User: How can a nanobody grip a surface where greasy side chains lie among charged ones, covering the first without leaving the second short of partners? My target is an ATPase from Bacteroidota, possibly just one domain of it.

Target sequence: MNEALTILDAVPACTVINTRIMHAPKDQVFSAWAEPDLLKKWWGPNGFSNSFHLFDFSEGGRWSFIMHGPDGRNYPNESQFVKINPPELIVLNHLSNPKFQVQASFEELPDDRTRLGFTMIFPTEEECNALRAFVHEKNEENFNRLEAVLSGM

Starting nanobody: QVQLQESGGGLVQAGGSLRLSCAASERLSDLLAAGWFRQGPGKEREFAAAIILASGITYYADSVKGRFTISRDNDKNTVYLQMNSLKPDDTAVYYCAAIMTLYNVDTSEEEDYDYWGQGTQVTVSS

Modelled complex:
């Protein structure tokens, strides 16, 4: 499977999905992903912070950064954007281990709300089964952090 | 900061059984995985077993498969290693280890483990 060239099918056995209704307009929620000064504030589970080395927000662009864990351990991270359709869709490949694709979708709802879909697609059913419960819980933490950023805008 | 403390090591005759315990200072649900590594006399530390703590999925080195069982009790924040049919070659210091996050995860690779216990000696007499 060549993730660098393909938007993957979200086969249920290989996929973890989180959704949340954000109380902000679609363009505003999308901007929290598109602007590095906003994205670095919420990306990752509780206790993590980020130092961006490279953030080329374009199709094929690279996103290189270090995640700083709550106990001081650093996790180098490399991703590549596959598709960007503002303000509707962002697809990126997580190139460092573990490998997976993220598909973020932004659906307009009434009253200046947005349904955010966050789909993670793993290379195998075995890896997805092993990581599913942990990843789903940590993605919910990530959404809480995103809500906090949006509320302060 | 996660602290890990092993217990249950000791001397046992070949063919016998022993259960190791590893108490964690944090909830197991805040960790991705736990594992056991061992270092025999004059040998490099090697992988023995791992468990993905949320799912319960387990992995074993070929040398222990079928004889060792890793498990956990989330209510007690404790990981276990049940060792059956012990052989003299199982003599080692056994280390409990844990991985905090999914980044750089290979549960058989000791470099991917973030936290380590001090080890407990297991000696299997012939």
């Amino acid at each position: 499977m060549n993730e660098a060239l393909t938007i993957l099918d979200a086969v249920p056995a290989c996929t973890v999905i989180n959704t949340r209704i954000m109380h902000a307009p679609k363009d505003q929620v999308f901007s929290a992903w598109a602007e590095p000064d906003l994205l670095k504030k919420w990306w990752g589970p509780n206790g993590f912070s980020n130092s961006f080395h490279l953030f080329d927000f374009s199709e094929g662009g690279r996103w290189s950064f270090i995640m700083h864990g709550p106990d001081g351990r650093n996790y180098p991270n490399e991703s590549q954007f596959v598709k960007i359709n503002p303000p509707e869709l962002i697809v990126l490949n997580h190139l460092s281990n573990p490998k997976f694709q993220v598909q973020a979708s932004f659906e307009e709802l009434p009253d200046d709300r947005t349904r955010l879909g966050f789909t993670m697609i793993f290379p195998t059913e075995e890896e997805c089964n092993a990581l599913r419960a942990f990843v789903h819980e940590k993605n919910e933490e990530n959404f809480n952090r995103l809500e906090a950023v949006l509320s302060g805008m | 900061q996660v602290q890990l403390q092993e217990s249950g090591g000791g001397l046992v005759q070949a063919g016998g059984s022993l259960r190791l315990s590893c108490a964690a200072s944090e909830r197991l649900s805040d960790l991705l995985a736990a594992g056991w590594f061992r270092q025999g006399p004059g040998k490099e530390r090697e992988f023995a077993a791992a468990i993905i703590l949320a799912s319960g999925i387990t992995y074993y080195a070929d040398s222990v498969k079928g004889r060792f069982t890793i498990s956990r009790d989330n209510d007690k924040n404790t990981v276990y290693l049940q060792m059956n049919s012990l052989k003299p070659d199982d003599t080692a210091v056994y280390y409990c280890a844990a991985i905090m996050t999914l980044y750089n995860v290979d549960t058989s690779e000791e470099e991917d483990y973030d936290y380590w216990g001090q080890g407990t000696q297991v000696t299997v007499s012939s």

Reply: The site combines hydrophobic helix residues such as Leu131 and Phe134 with a loop and strand bearing Asp71, Arg73 and Tyr75, so both shape and polarity need matching. Numbering runs sequentially along each chain, not by an antibody scheme. None of these binders has been made or assayed; all structures and outcomes are computed.

User: What does mutating the binder's tyrosine 115 to methionine do?

Reply: Tyr115, in the CDR3 loop, hydrogen-bonds to the target's Asp71. The mutation is disfavored by the calculation. No reliable bound structure emerges, but methionine lacks a hydroxyl to donate that bond, which may contribute.

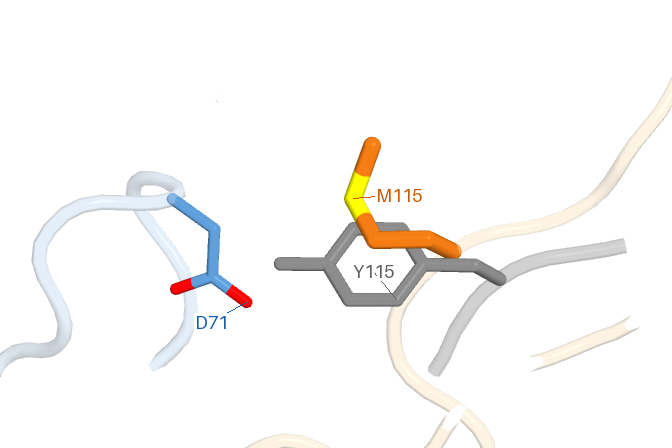
Tyrosine 115 to methionine beside the target's Asp71, with the old side chain gray, the new one orange and target residues blue. Each close-up shows one of several predicted models, with close polar atoms joined by dashes; the text follows the consensus of the predictions, so the two can differ.

User: And tyrosine 115 to glutamate?

Reply: The same bond to the target's Asp71 is at stake. The predicted effect is negative, again without a dependable pose. Glutamate would probably repel the aspartate, and both replacements give up the aromatic ring.

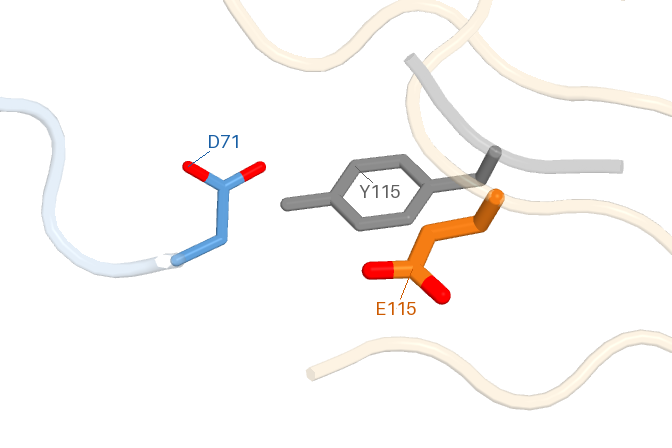
Tyrosine 115 to glutamate, with the target's Asp71.

User: What about serine 55 to glutamate, in CDR2?

Reply: Ser55 hydrogen-bonds to the backbone of the target's Ala130. This variant is less likely to bind, by the model, so the starting design remains the running best. Its placement is uncertain; plausibly, a long acid that cannot donate the bond fits poorly against the helix.

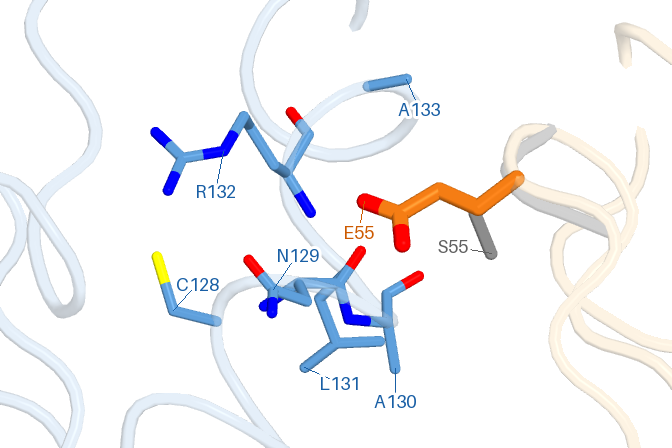
Serine 55 to glutamate, overlaid on the earlier pose near the target's Asn129, Ala130 and Ala133.

User: How does tyrosine 103 to phenylalanine fare?

Reply: Tyr103, in CDR3, rests against the target's Met67, Tyr75 and His94. The calculation favors the mutation, and it enters the running best. Phe103 keeps those neighbors and adds the target's Asn77. Only a hydroxyl is removed, which suggests that this spot suits the ring but does not repay taking a polar group out of water.

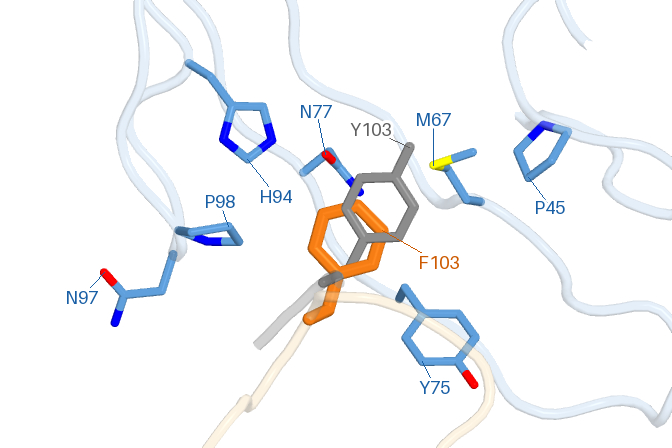
Tyrosine 103 to phenylalanine among target residues including Met67, Tyr75, Asn77 and His94.

User: What happens with aspartate 114 to asparagine?

Reply: Asp114, in CDR3, lies against the target's Arg73, forms a salt bridge with it and hydrogen-bonds to the target's Tyr75. The predicted effect is positive, and the mutation is kept. Asn114 gives up the salt bridge but bonds to the target's Asp71 as well as Tyr75, while the binder's Gln1 and Tyr115 lose their bonds to Asp71. A neutral amide that can donate hydrogen bonds probably sits better beside that acid than another negative charge does.

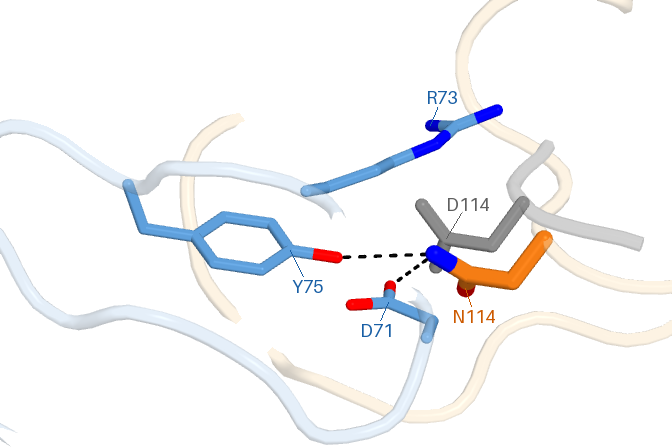
Aspartate 114 to asparagine, with the target's Asp71, Arg73 and Tyr75.

User: And serine 29 to arginine, in CDR1?

Reply: Ser29 only grazes the target's Phe134, Glu137 and Lys138. The predicted effect is neutral, so serine stays. Arginine merely brushes the target's Phe134 and Glu137, apparently too loosely for its charge to pay off.

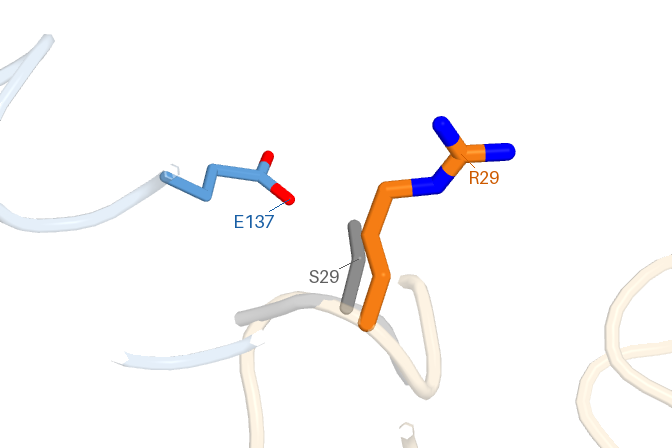
Serine 29 to arginine near the target's Glu137.

User: What does the trial of leucine 32 to tyrosine show?

Reply: Leu32, in CDR1, leans on the target's Phe134. By the model, the variant is less likely to bind, and it is dropped. Tyrosine reaches the target's Leu131 as well as Phe134, and the binder's Asn104 gains hydrogen bonds to the target backbone at Pro76 and Asn97. These added contacts do not explain the decline.

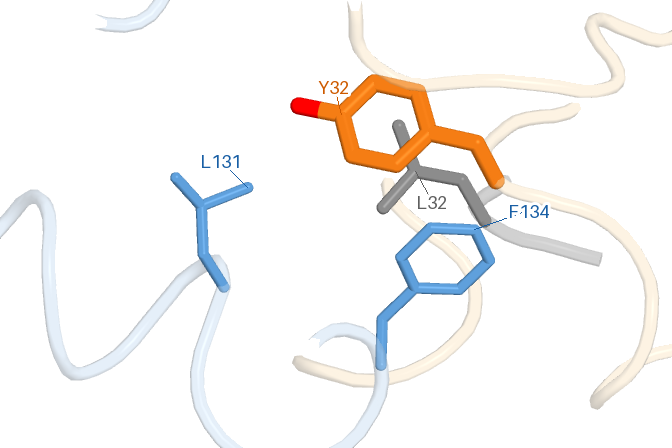
Leucine 32 to tyrosine, with the target's Leu131 and Phe134.

User: And leucine 32 to proline?

Reply: This replaces the same contact with the target's Phe134. It is strongly disfavored by the calculation, and leucine stays. No trustworthy pose is found. Proline restricts the backbone and lacks an amide hydrogen, so it may distort CDR1.

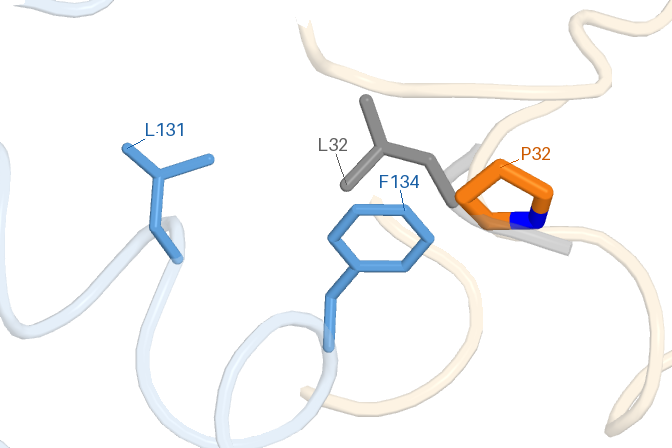
Leucine 32 to proline beside the target's Leu131 and Phe134.

User: What about tyrosine 113 to glycine?

Reply: Tyr113, in CDR3, uses its backbone to hydrogen-bond to the target's Arg73. The predicted effect is strongly negative, and the running best stands. The model cannot place this variant with confidence. Glycine still has the bonding atoms, so the likely cost is a floppier loop that no longer holds them in position.

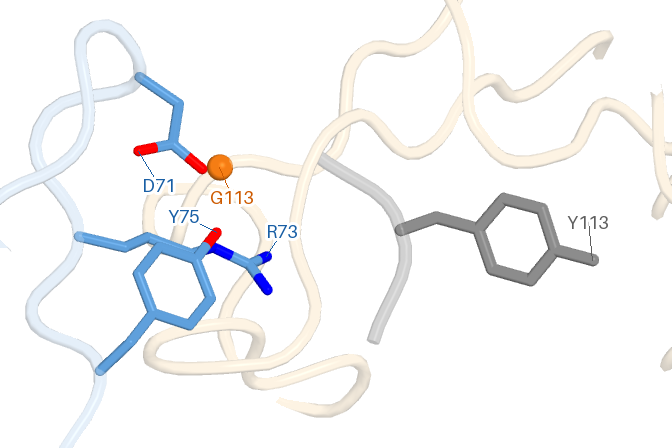
Tyrosine 113 to glycine, overlaid on the earlier pose with the target's Asp71, Arg73 and Tyr75.

User: How about methionine 100 to leucine?

Reply: Met100, in CDR3, contacts the target's loop residues Pro70 and Asp71. With leucine the design is more likely to bind, by the model, and becomes the running best. Leu100 keeps both contacts and adds the target's Phe48. Elsewhere, the binder's Asn104 gains a bond to the target's Pro76 backbone, and the binder's Leu102 loses touch with the target's Phe134. A branched, less flexible side chain may fit these loops more snugly.

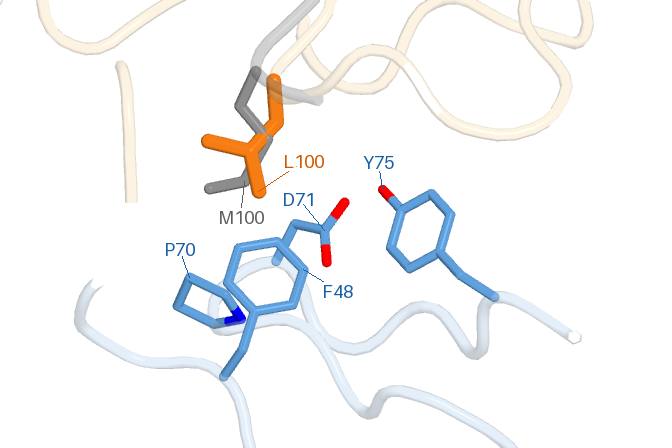
Methionine 100 to leucine, with the target's Phe48, Pro70, Asp71 and Tyr75.

User: What does aspartate 30 to glutamate do?

Reply: Asp30, in CDR1, sits near a like charge, the target's Glu141. The calculation neither favors nor disfavors the mutation, so aspartate remains. Glutamate forms a salt bridge with the target's Lys138 but lies close to both its Glu137 and Glu141, and the attraction and repulsion may cancel.

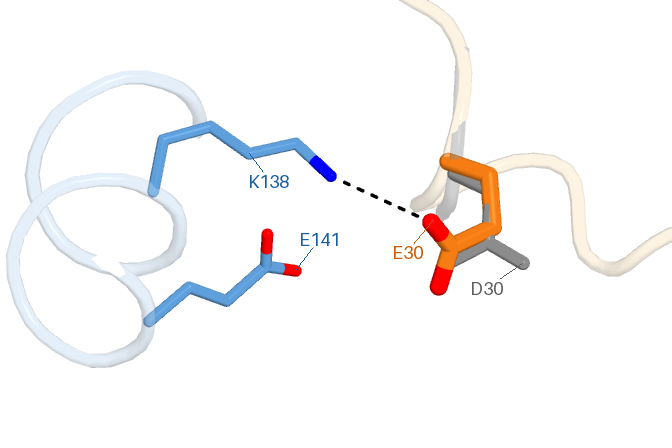
Aspartate 30 to glutamate near the target's Lys138 and Glu141.

User: And leucine 100 to tryptophan?

Reply: Leu100 nestles against the target's Phe48, Pro70 and Asp71. The variant is far less likely to bind, by the model, and is discarded. Tryptophan still meets Phe48 and Pro70 but not Asp71. The binder's Ala54, Thr101 and Asn114 also lose contact with the target's Phe134, Phe48 and Arg73, respectively. Such scattered losses suggest that the bulky ring shifts the whole nanobody.

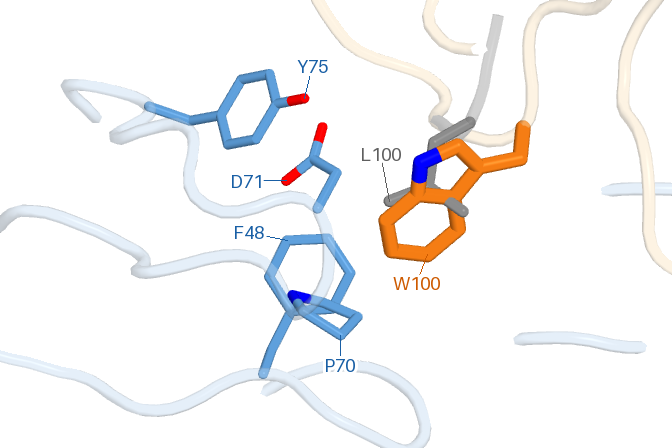
Leucine 100 to tryptophan among the target's Phe48, Pro70, Asp71 and Tyr75.

User: What if a trial combines alanine 54 to glycine, leucine 102 to methionine and glutamate 110 to glutamine?

Reply: Ala54, in CDR2, touches the target's Ala133 and Phe134. In CDR3, Leu102 touches the target's Pro98, and Glu110 has no lasting target partner. The combination is favored by the calculation, and all three mutations carry forward.

Met102 spans the target's Pro98, Phe100, Leu131, Phe134 and Val135, and the binder's Phe103 also picks up Pro98. Gly54 just skims the target's Ala133, while Gln110 remains unengaged. Flexible methionine filling a hydrophobic hollow is a plausible reason, but no variant separates the three changes.

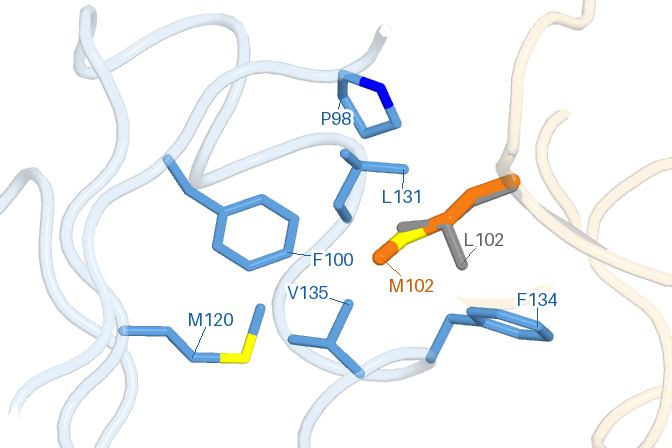
Leucine 102 to methionine, with the target's Pro98, Phe100, Met120, Leu131, Phe134 and Val135.

User: What about threonine 101 to isoleucine, asparagine 104 to glutamate and tyrosine 113 to leucine together?

Reply: All lie in CDR3. Thr101 sits against the target's Phe48 and Tyr75, Asn104 bonds to the target backbone at Pro76 and Asn97, and the backbone of Tyr113 bonds to the target's Arg73. The calculation strongly disfavors this set, leaving the running best unchanged. No convincing complex is predicted. Glutamate cannot donate a side-chain hydrogen bond as asparagine can, which may matter, but any of the three could be responsible.

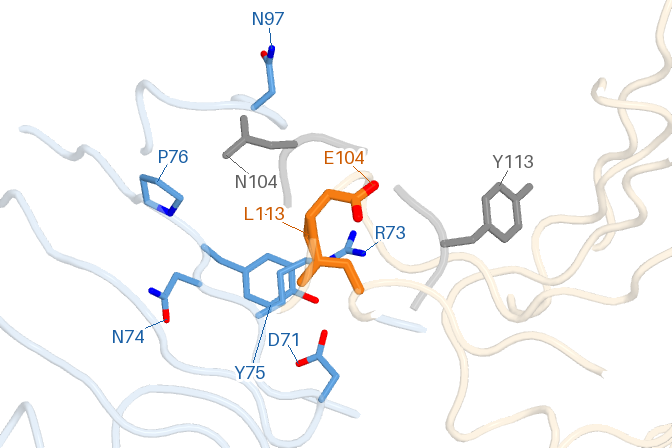
Asparagine 104 to glutamate and tyrosine 113 to leucine, overlaid on the earlier pose near the target's Arg73, Tyr75, Pro76 and Asn97.

User: And serine 29 to alanine with leucine 32 to valine and isoleucine 57 to threonine?

Reply: Ser29 lightly touches the target's Phe134 and Glu137, Leu32 rests on that same Phe134, and Ile57, in CDR2, covers the target's Ala130. The predicted effect is large and negative, so none is kept.

Ala29 still grazes Phe134 and Val32 still rests on it, but Thr57 makes no stable contact. The binder's Ile52 gains the target's Ala130 as the binder's Ser55 loses it. The binder also loses the backbone bond from Asp30 to the target's Lys138, and the contact from Met102 to the target's Phe134. Smaller side chains may loosen the fit along the helical face, though their separate roles are unresolved.

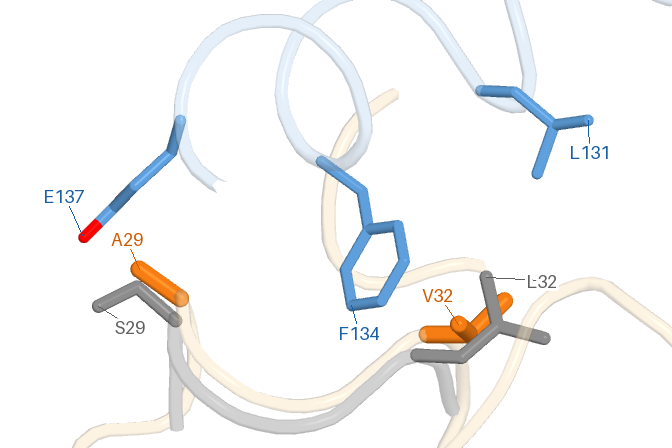
Leucine 32 to valine and serine 29 to alanine, with the target's Leu131, Phe134 and Glu137.

User: Which design comes out best overall?

Reply: The one carrying Gly54, Leu100, Met102, Phe103, Gln110 and Asn114. By the model, it is far more likely to bind than the starting nanobody, and its interface is predicted with confidence.

Final sequence: QVQLQESGGGLVQAGGSLRLSCAASERLSDLLAAGWFRQGPGKEREFAAAIILGSGITYYADSVKGRFTISRDNDKNTVYLQMNSLKPDDTAVYYCAAILTMFNVDTSEQEDYNYWGQGTQVTVSS

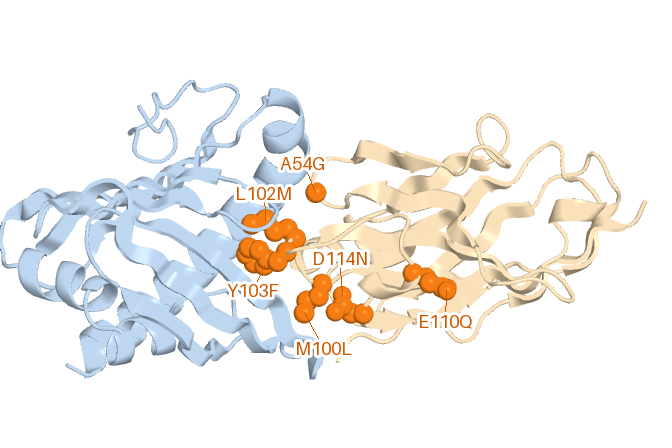
The final complex, with the target pale blue, the binder pale orange and side chains that differ from the start as orange spheres.

User: So what does this target want from a binder?

Reply: The predictions favor an interface carried mainly by CDR3, with well-fitted hydrophobic side chains. That means leucine at 100 against the target's Phe48 and Pro70, and a ring without a hydroxyl at 103 against its Met67, Tyr75 and His94. Methionine at 102 reaches the target's Leu131 and Phe134, though it is favored only as part of a group.

For polar contacts, they favor a neutral amide at 114 beside the target's Asp71 and Tyr75. The best design also retains Thr101, Asn104 and Tyr115, along with backbone bonds from binder residues 111 to 113 to the target's Arg73. The binder's Leu32, Ser55 and Ile57 cover the helical face.

On the binder, the predictions argue against tryptophan at 100, tyrosine or proline at 32, glycine at 113, glutamate at 55, and methionine or glutamate at 115. Arginine at 29 or a longer acid at 30 brings no predicted gain.